# An antibody Fv against TPR repeat-containing protein 04

The surface our antibody covers is a patch of helices and connecting loops, with several acidic side chains beside a small hydrophobic area. It belongs to TPR repeat-containing protein 04 from Orientia tsutsugamushi.

The target sequence, possibly one domain of the protein: MLTDKYFNKGNSFFKLRKYQEAIKNYDVAIKCNPDSAEAYMNKGASLNELGRQQEAMESCNMAIKYDSDNVCAYQLANELAKKLKKSNLRIIN

The starting antibody: VH: QVQLVQSGAEVKKPGASVKVSCKAFGYTFTKYAIHWVRQAPGQGLEWVGWIIPKFGLTKYAQKFQGRVTMTRDTSISTAYMELSRLRSDDTAVYYCARKVIINRHYLFDVWGQGTMVTVSS VL: DIQMTQSPSSVSASVGDRVTIACRASQDIRNRLNWYQQRPGKAPQLLIYAASSLYSGVPSRFSGSGSGTDFTLTINSLQPEDFATYYCQQYRIAPPTFGGGTKLEIK

Co-folded model of the target and the binder:
């Protein structure tokens, strides 16, 4: 499936620490399957590695929206909240 | 071997509360969400809610909101579900199940053996 | 919430028969559908995930098909241990929801 292809390609770039390229492929995966919590999660992780914390939190919130009990998404969101001074960023359920 | 072991059967009167335990073996308890699902005698499966043990975060089905509380003790790898103001139609087997993700697919791969809760006057 | 409708509610069959169980979602769930088997007095056990993927250790006589809103579980060459109740469950949109079940009984 196209979603799997671009998600896996994004993961390959992520392992190479090519985070901008990873995000590009995760965005294509999301376009093909807009409710892919894992693509949003891995996009959020890539954004965090680039220091784009607010965008990363938005991506985590989308991951939680589509997989409301995703442990990894909450772990990343908690890490990001600490970086953003534990602000009142709402976790969407 | 991955296993979820639940507390024993309970008999309760209407208006009482019950607390069911679910102890995890063979995996890192805080790595996965635990879902609770019940089954009235001769009936189908009904989702009750979930807990994320690492953070203690919970979500409940609207039907149970205000009557159910899910907690955990990470030091003994145990999840709990408490249901209050019991009614006769709460009589059911209560299951805990581990949610896993395989290749972006979500599934309940391990279930506890179930806990029969009987509510009778 | 997404409603999951199973049919038939029960079916009688003999060992060796081919049985087909249907599941319909109230809206598009793509392939985000699981099948569980529940033997009498036991907890549910995962059979199939992603509509058609066999879970580890599940016999090849079980198969799943469908996408979108219409799904089918097929059991080829029914065995005595297959007399159980079968549930579909969607996971595209929270909360997870189950079909009402299909009870497979010995004729």
């Amino acid at each position: 499936m196209l979603t799997d292809k671009y998600f896996n390609k994004g993961n390959s770039f992520f392992k190479l620490r090519k985070y901008q390229e990873a995000i590009k492929n995760y965005d294509v995966a999301i376009k093909c399957n807009p409710d892919s919590a894992e693509a949003y999660m891995n996009k959020g992780a890539s954004l965090n590695e680039l220091g784009r914390q607010q965008e990363a939190m938005e991506s985590c919130n989308m991951a939680i929206k589509y997989d409301s009990d995703n442990v990894c998404a909450y772990q990343l969101a908690n890490e990001l909240a600490k970086k953003l001074k534990k602000s009142n960023l709402r976790i969407i359920n | 071997q991955v296993q979820l072991v639940q507390s024993g059967a309970e008999v309760k009167k209407p208006g009482a509360s019950v607390k069911v335990s679910c102890k995890a073996f063979g995996y890192t308890f805080t790595k996965y969400a635990i879902h609770w699902v019940r089954q009235a005698p001769g009936q189908g499966l009904e989702w009750v809610g979930w807990i994320i043990p690492k953070f203690g975060l919970t979500k409940y089905a609207q039907k149970f909101q205000g009557r159910v509380t899910m907690t955990r003790d990470t030091s003994i790898s145990t999840a709990y579900m408490e249901l209050s103001r019991l009614r006769s139609d709460d009589t059911a087997v209560y299951y805990c199940a581990r949610k896993v993700i395989i290749n972006r697919h979500y599934l309940f791969d391990v279930w506890g053996q179930g806990t029969m809760v009987t509510v009778s006057s | 919430d997404i409603q999951m409708t199973q049919s038939p509610s029960s079916v009688s069959a003999s060992v060796g028969d081919r049985v087909t169980i249907a599941c319909r979602a109230s809206q598009d769930i793509r392939n985000r559908l699981n099948w569980y088997q529940q033997r009498p007095g036991k907890a549910p056990q995962l059979l199939i995930y992603a509509a058609s993927s066999l879970y580890s250790g599940v016999p090849s006589r079980f198969s799943g098909s469908g996408s979108g809103t219409d799904f089918t579980l097929t059991i080829n060459s029914l065995q005595p241990e297959d007399f159980a109740t079968y549930y579909c469950q969607q996971y595209r949109i929270a909360p997870p929801t189950f079909g009402g079940g299909t009870k497979l009984e010995i004729k």

Every structure here is modelled and every binding effect predicted from those models, with nothing measured. Antibody residues carry VH or VL and are numbered sequentially along each chain; unprefixed residues are the target's. Each candidate is built on the best design so far and compared with it.

1. We begin with VL A94N, which is about level by the score. In CDR-L3, alanine and asparagine alike only graze S68, so the amide finds no partner. VL R30 also stops resting against N33. We keep the starting design.

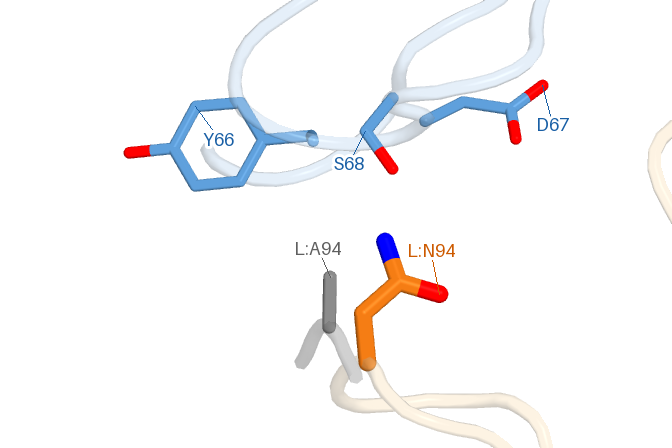
VL A94N near Y66, D67 and S68, with the old side chain gray, the new one orange and target residues blue. Here and below, any dashes link polar atoms that lie close in one sampled model; the text goes by what most predictions agree on, which may be fewer bonds.

2. VH K54Y gives a comparable predicted binder and is set aside. Tyrosine lies against Q75 as lysine does, suggesting that this CDR-H2 contact needs no positive charge. VL R30 again loses its packing with N33.

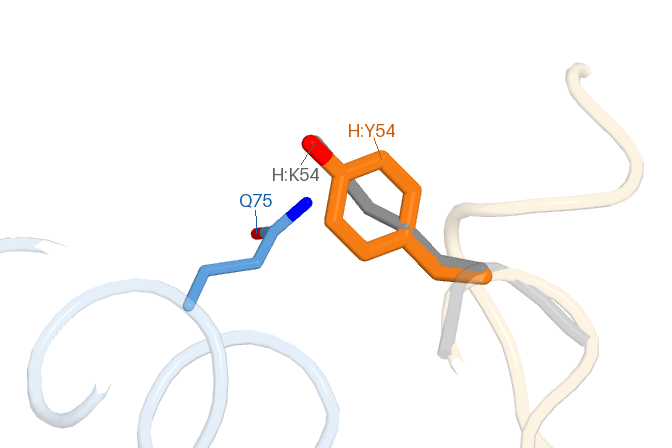
VH K54Y beside Q75.

3. VH K31V leaves predicted binding essentially unchanged. Charged or hydrophobic, this CDR-H1 residue scarcely reaches V71.

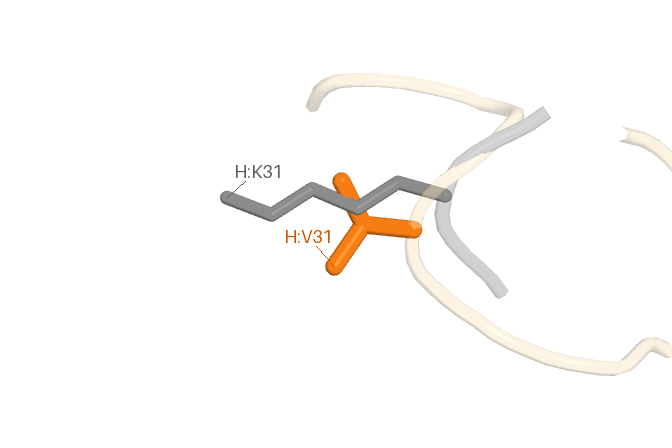
VH K31V, with no target residue near enough to draw.

4. Next door, VH Y32H also scores about the same. Either ring merely brushes V71, probably too lightly to matter. Neither CDR-H1 change is kept.

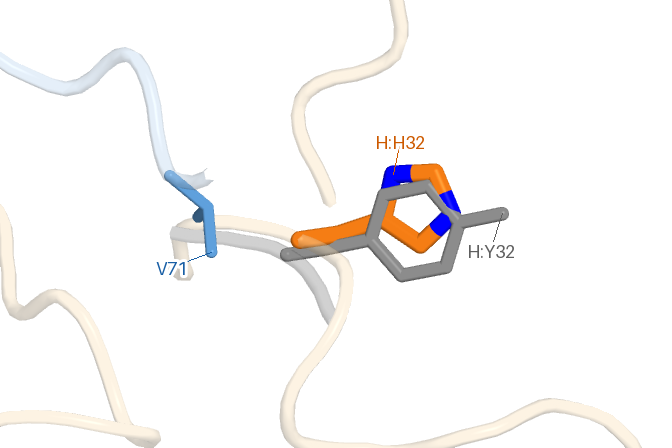
VH Y32H near V71.

5. VH K54Y/VL R30K roughly ties with the starting design, which stays. In CDR-L1, lysine preserves arginine's hydrogen bond to N33 and salt bridge to D35, though not its packing against N33. VH Y54 here only skims Q75.

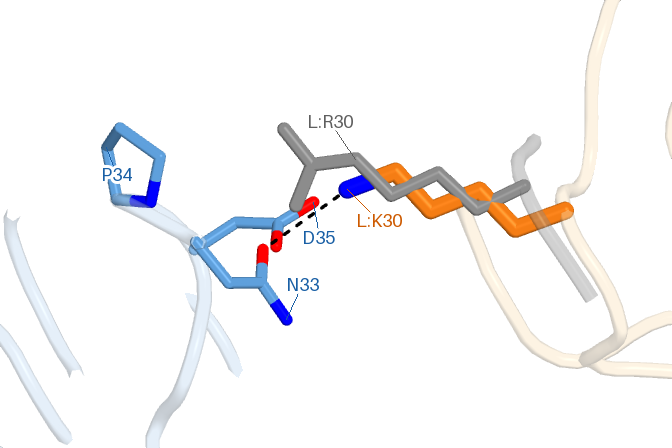
VL R30K with N33, P34 and D35.

6. VH A33V/VL R30S/VL R32Y is a poorer predicted binder. Beforehand, VH A33 sits against D69, VL R30 bonds with N33 and D35, and VL R32 lightly touches that same loop. Afterwards the antibody cannot be placed reliably. Crowding near D69 or losing the charge facing D35 could be responsible, but we have no new contacts to check.

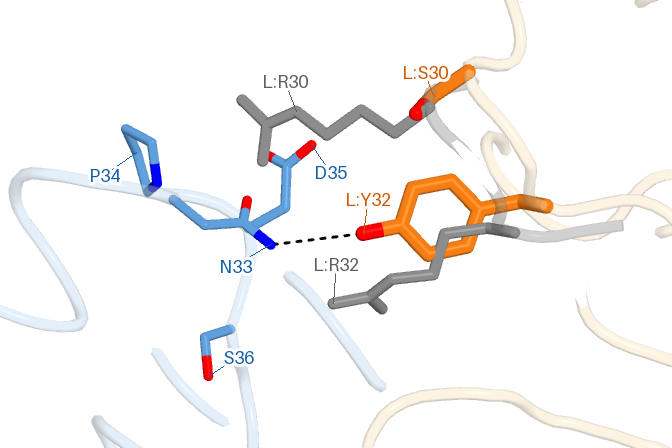
VL R30S/VL R32Y with N33, P34, D35 and S36.

7. VH I52L/VH R104V makes little difference to the score and is not retained. Leucine in CDR-H2 holds on to D69 and Y74 but lets go of V71. Valine in CDR-H3 still meets F7, while arginine's packing with D4 and E38 and its salt bridge to D4 disappear. That arginine seems dispensable despite its reach.

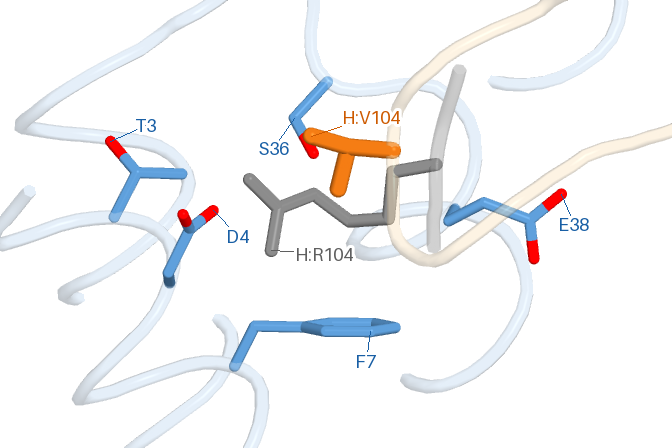
VH R104V with D4, F7, S36 and E38.

8. VH A33K/VL R30K/VL R32S is inferior by the score, and its modelled placement is uncertain. VL R30K is tolerated in candidate 5, so suspicion falls on the other changes. Lysine may be too long for the space alanine occupies against D69, however attractive the charge, but we cannot separate that from shortening VL R32.

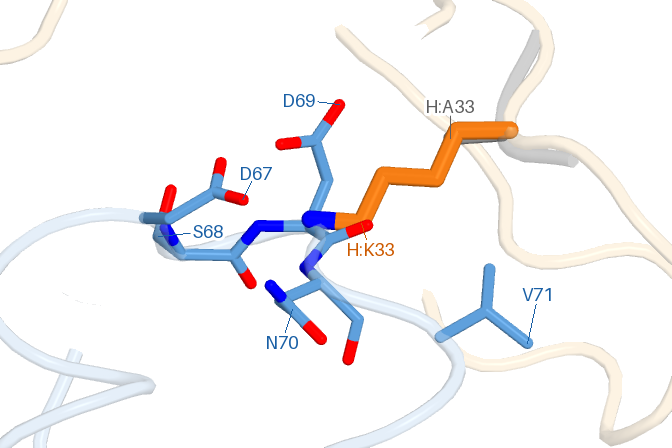
VH A33K, laid onto the earlier design's pose, with the target stretch from D67 to V71.

9. VH R104G/VL R32Y is a better predicted binder. Glycine gives up arginine's contacts with D4 and F7 and hardly reaches E38. Tyrosine turns a glancing CDR-L1 contact into a hydrogen bond with N33. The new bond may help, as may a less crowded CDR-H3, but neither change is tested alone. We carry both forward.

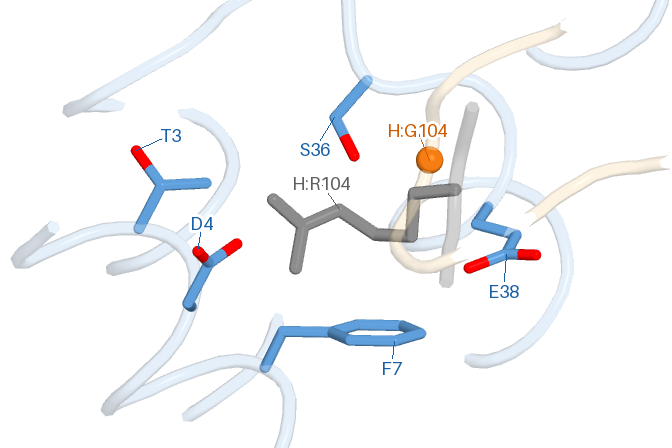
VH R104G with D4, F7, S36 and E38.

10. VH Y106R is far superior by the score. Tyrosine in this CDR-H3 position simply leans on D67. Arginine keeps that contact and adds a salt bridge to E38 and a hydrogen bond to the Y66 backbone. This single change earns the credit, most likely because a long, positive hydrogen-bond donor suits such acidic surroundings. It joins the best design so far.

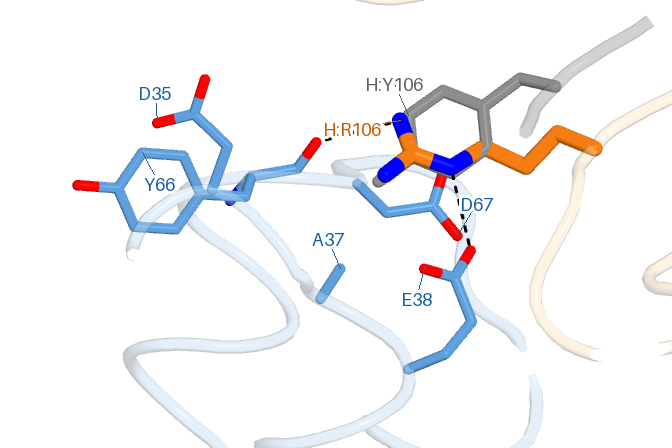
VH Y106R among D35, E38, Y66 and D67.

11. VH I52M is a much poorer predicted binder. Isoleucine fits against D69, V71 and Y74, whereas methionine retains only V71. Elsewhere, VH K54 loses its packing with Q75, and VL N31 with M1. Both side chains are hydrophobic, so shape is the likely issue: branched leucine is tolerated in candidate 7, while flexible, unbranched methionine is not.

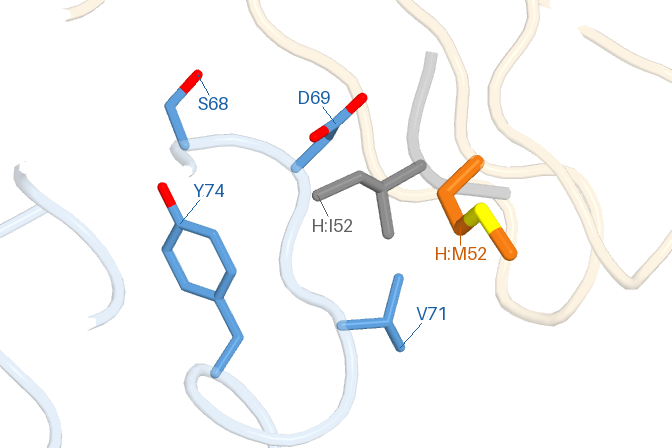
VH I52M with S68, D69, V71 and Y74.

12. VH L57I/VH K99E/VL Y32H is far inferior by the score, with no dependable model of the complex. The original residues respectively touch Y74, form salt bridges with D67 and D69, and hydrogen-bond to N33. Glutamate facing those aspartates should be repelled, making the charge reversal our leading suspect, although the other changes may contribute.

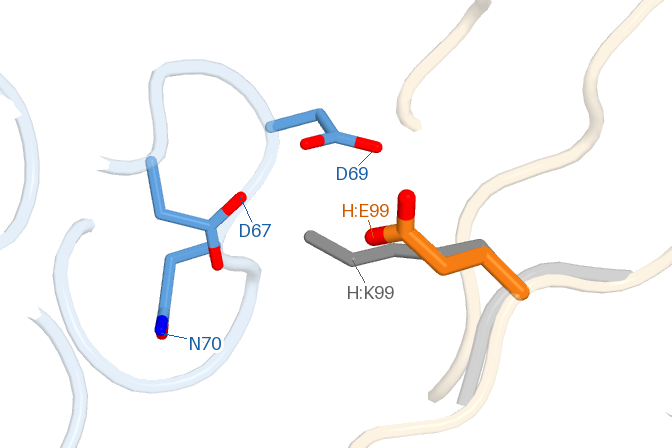
VH K99E, laid onto the earlier design's pose, with D67, D69 and N70.

13. With VH T30L, predicted binding holds about steady. Leucine, like threonine, stays at the fringe of V71, so its extra hydrophobic surface apparently goes unused. Threonine stays.

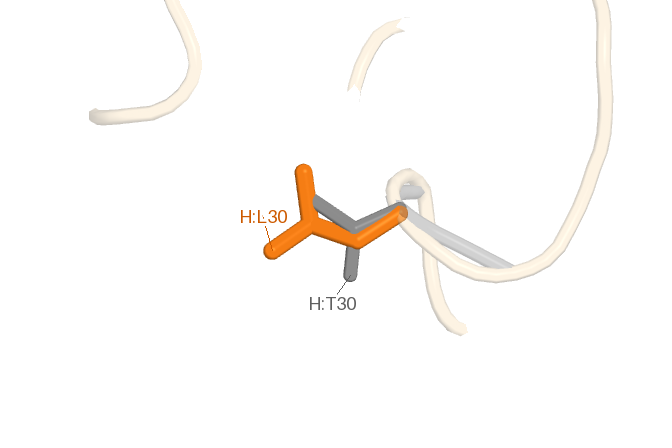
VH T30L, with no target residue within drawing range.

14. VH H35K/VH W50K/VH R106Q makes a much poorer predicted binder. Both lysines form salt bridges with D69, where histidine offered a hydrogen bond and tryptophan covered S68 and D69. VH K50 also hydrogen-bonds to S68. Glutamine keeps the Y66 backbone bond but loses E38 and D67. Other contacts shift too: the VH G104 backbone gains a hydrogen bond to E38, while VH H105 loses one to D4. Added salt bridges, then, guarantee nothing. Losing the arginine, removing the broad ring or crowding positive charges near VH K99 could each outweigh them.

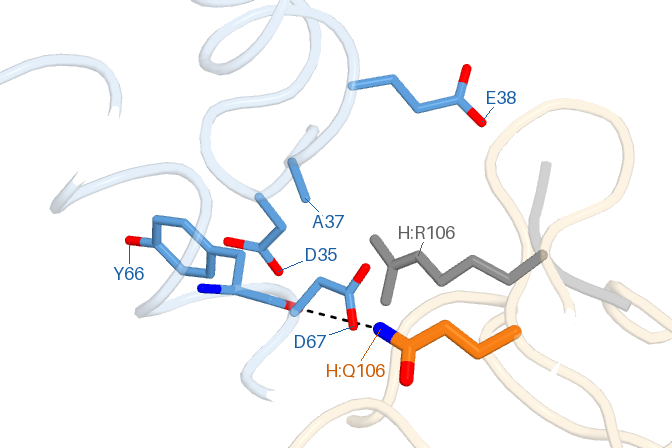
VH R106Q among D35, E38, Y66 and D67.

15. VH A33S/VH G104I/VH H105R is superior by the score. Serine, still small, keeps alanine's fit against D69 and adds a hydrogen bond. Isoleucine settles onto F7, S36 and E38, where glycine offers almost nothing. Arginine replaces histidine's hydrogen bond to D4 with a salt bridge. Meanwhile VH R106 gains a salt bridge to D67, and VL N31 loses its packing with M1. Each change is chemically plausible, but the credit belongs to the set, and all three go forward.

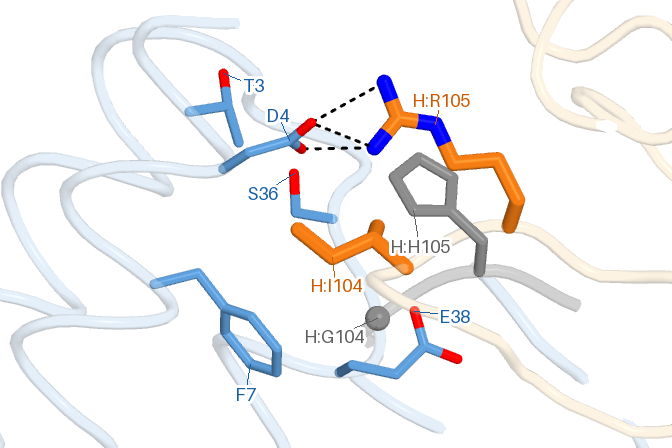
VH G104I/VH H105R with D4, F7, S36 and E38.

16. VH W50Q/VH F55M is markedly inferior by the score. Glutamine still meets D69 but trades tryptophan's packing against S68 for a hydrogen bond. Methionine reaches Y74 but drops phenylalanine's contact with Q75. Broad, rigid rings probably give CDR-H2 a fit that flexible chains cannot match, though we cannot say which ring matters more.

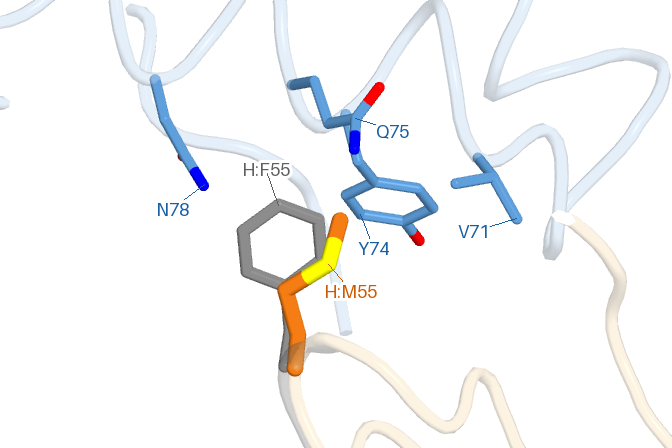
VH F55M with V71, Y74, Q75 and N78.

17. VH I52N/VH K99R/VH I101V is a far poorer predicted binder. Arginine preserves the salt bridges to D67 and D69, and valine preserves the contact with E38. Asparagine, however, loses isoleucine's close fit against D69, V71 and Y74, which echoes candidate 11 and is the likeliest cause. Elsewhere, VH N103 gains contact with F7 and VH R106 a salt bridge with E38, while VH S33 loses packing with D69 and VH I104 with S36.

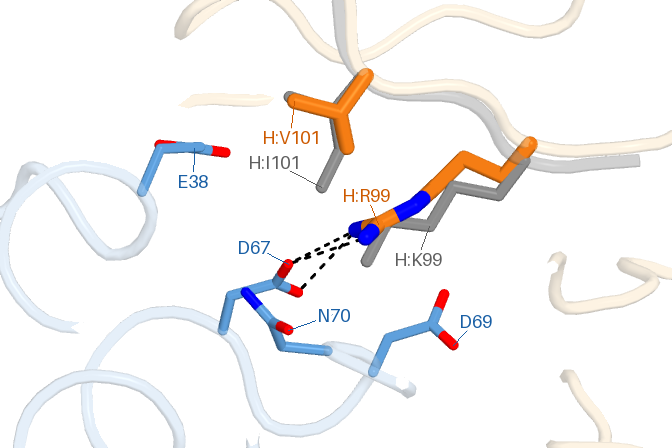
VH K99R/VH I101V with E38, D67, D69 and N70.

The best design overall is candidate 15, which carries VH A33S/VH R104I/VH H105R/VH Y106R/VL R32Y relative to the start. It is a far better predicted binder than the starting antibody, and its interface is modelled with confidence.

Its sequence: VH: QVQLVQSGAEVKKPGASVKVSCKAFGYTFTKYSIHWVRQAPGQGLEWVGWIIPKFGLTKYAQKFQGRVTMTRDTSISTAYMELSRLRSDDTAVYYCARKVIINIRRLFDVWGQGTMVTVSS VL: DIQMTQSPSSVSASVGDRVTIACRASQDIRNYLNWYQQRPGKAPQLLIYAASSLYSGVPSRFSGSGSGTDFTLTINSLQPEDFATYYCQQYRIAPPTFGGGTKLEIK

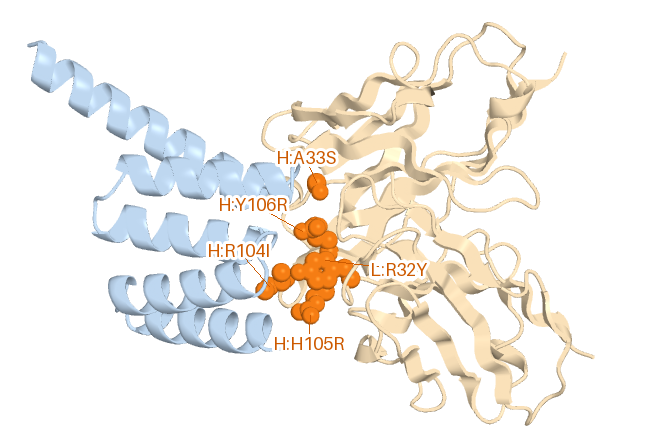
The final complex, with the target pale blue, the antibody pale orange and side chains that differ from the start as orange spheres.

So what does this target want? The predictions favor positive side chains distributed across its acidic surface: VH K99 at D67 and D69, VH R105 at D4, and VL R30 and VL R92 at D35. The clearest case is VH R106, which pairs with E38 when introduced and with D67 in the final model. Neutral hydrogen-bonding residues accompany them, with small VH S33 and VH H35 at D69, and VL Y32 at N33.

They also favor well-shaped hydrophobic contacts: branched VH I52 against D69, V71 and Y74, flanked by aromatic VH W50 and VH F55. In the favored design, VH L57 also meets Y74, and VH I104 covers F7. Changes tried at VH positions 30 to 32 and 54, and at VL position 94, matter little.

The predictions argue most directly against methionine at VH position 52. From combined changes, they also caution against a polar residue there, an acid at VH position 99, bulk at VH position 33, stripping the CDR-H2 rings, and piling extra lysines around D69.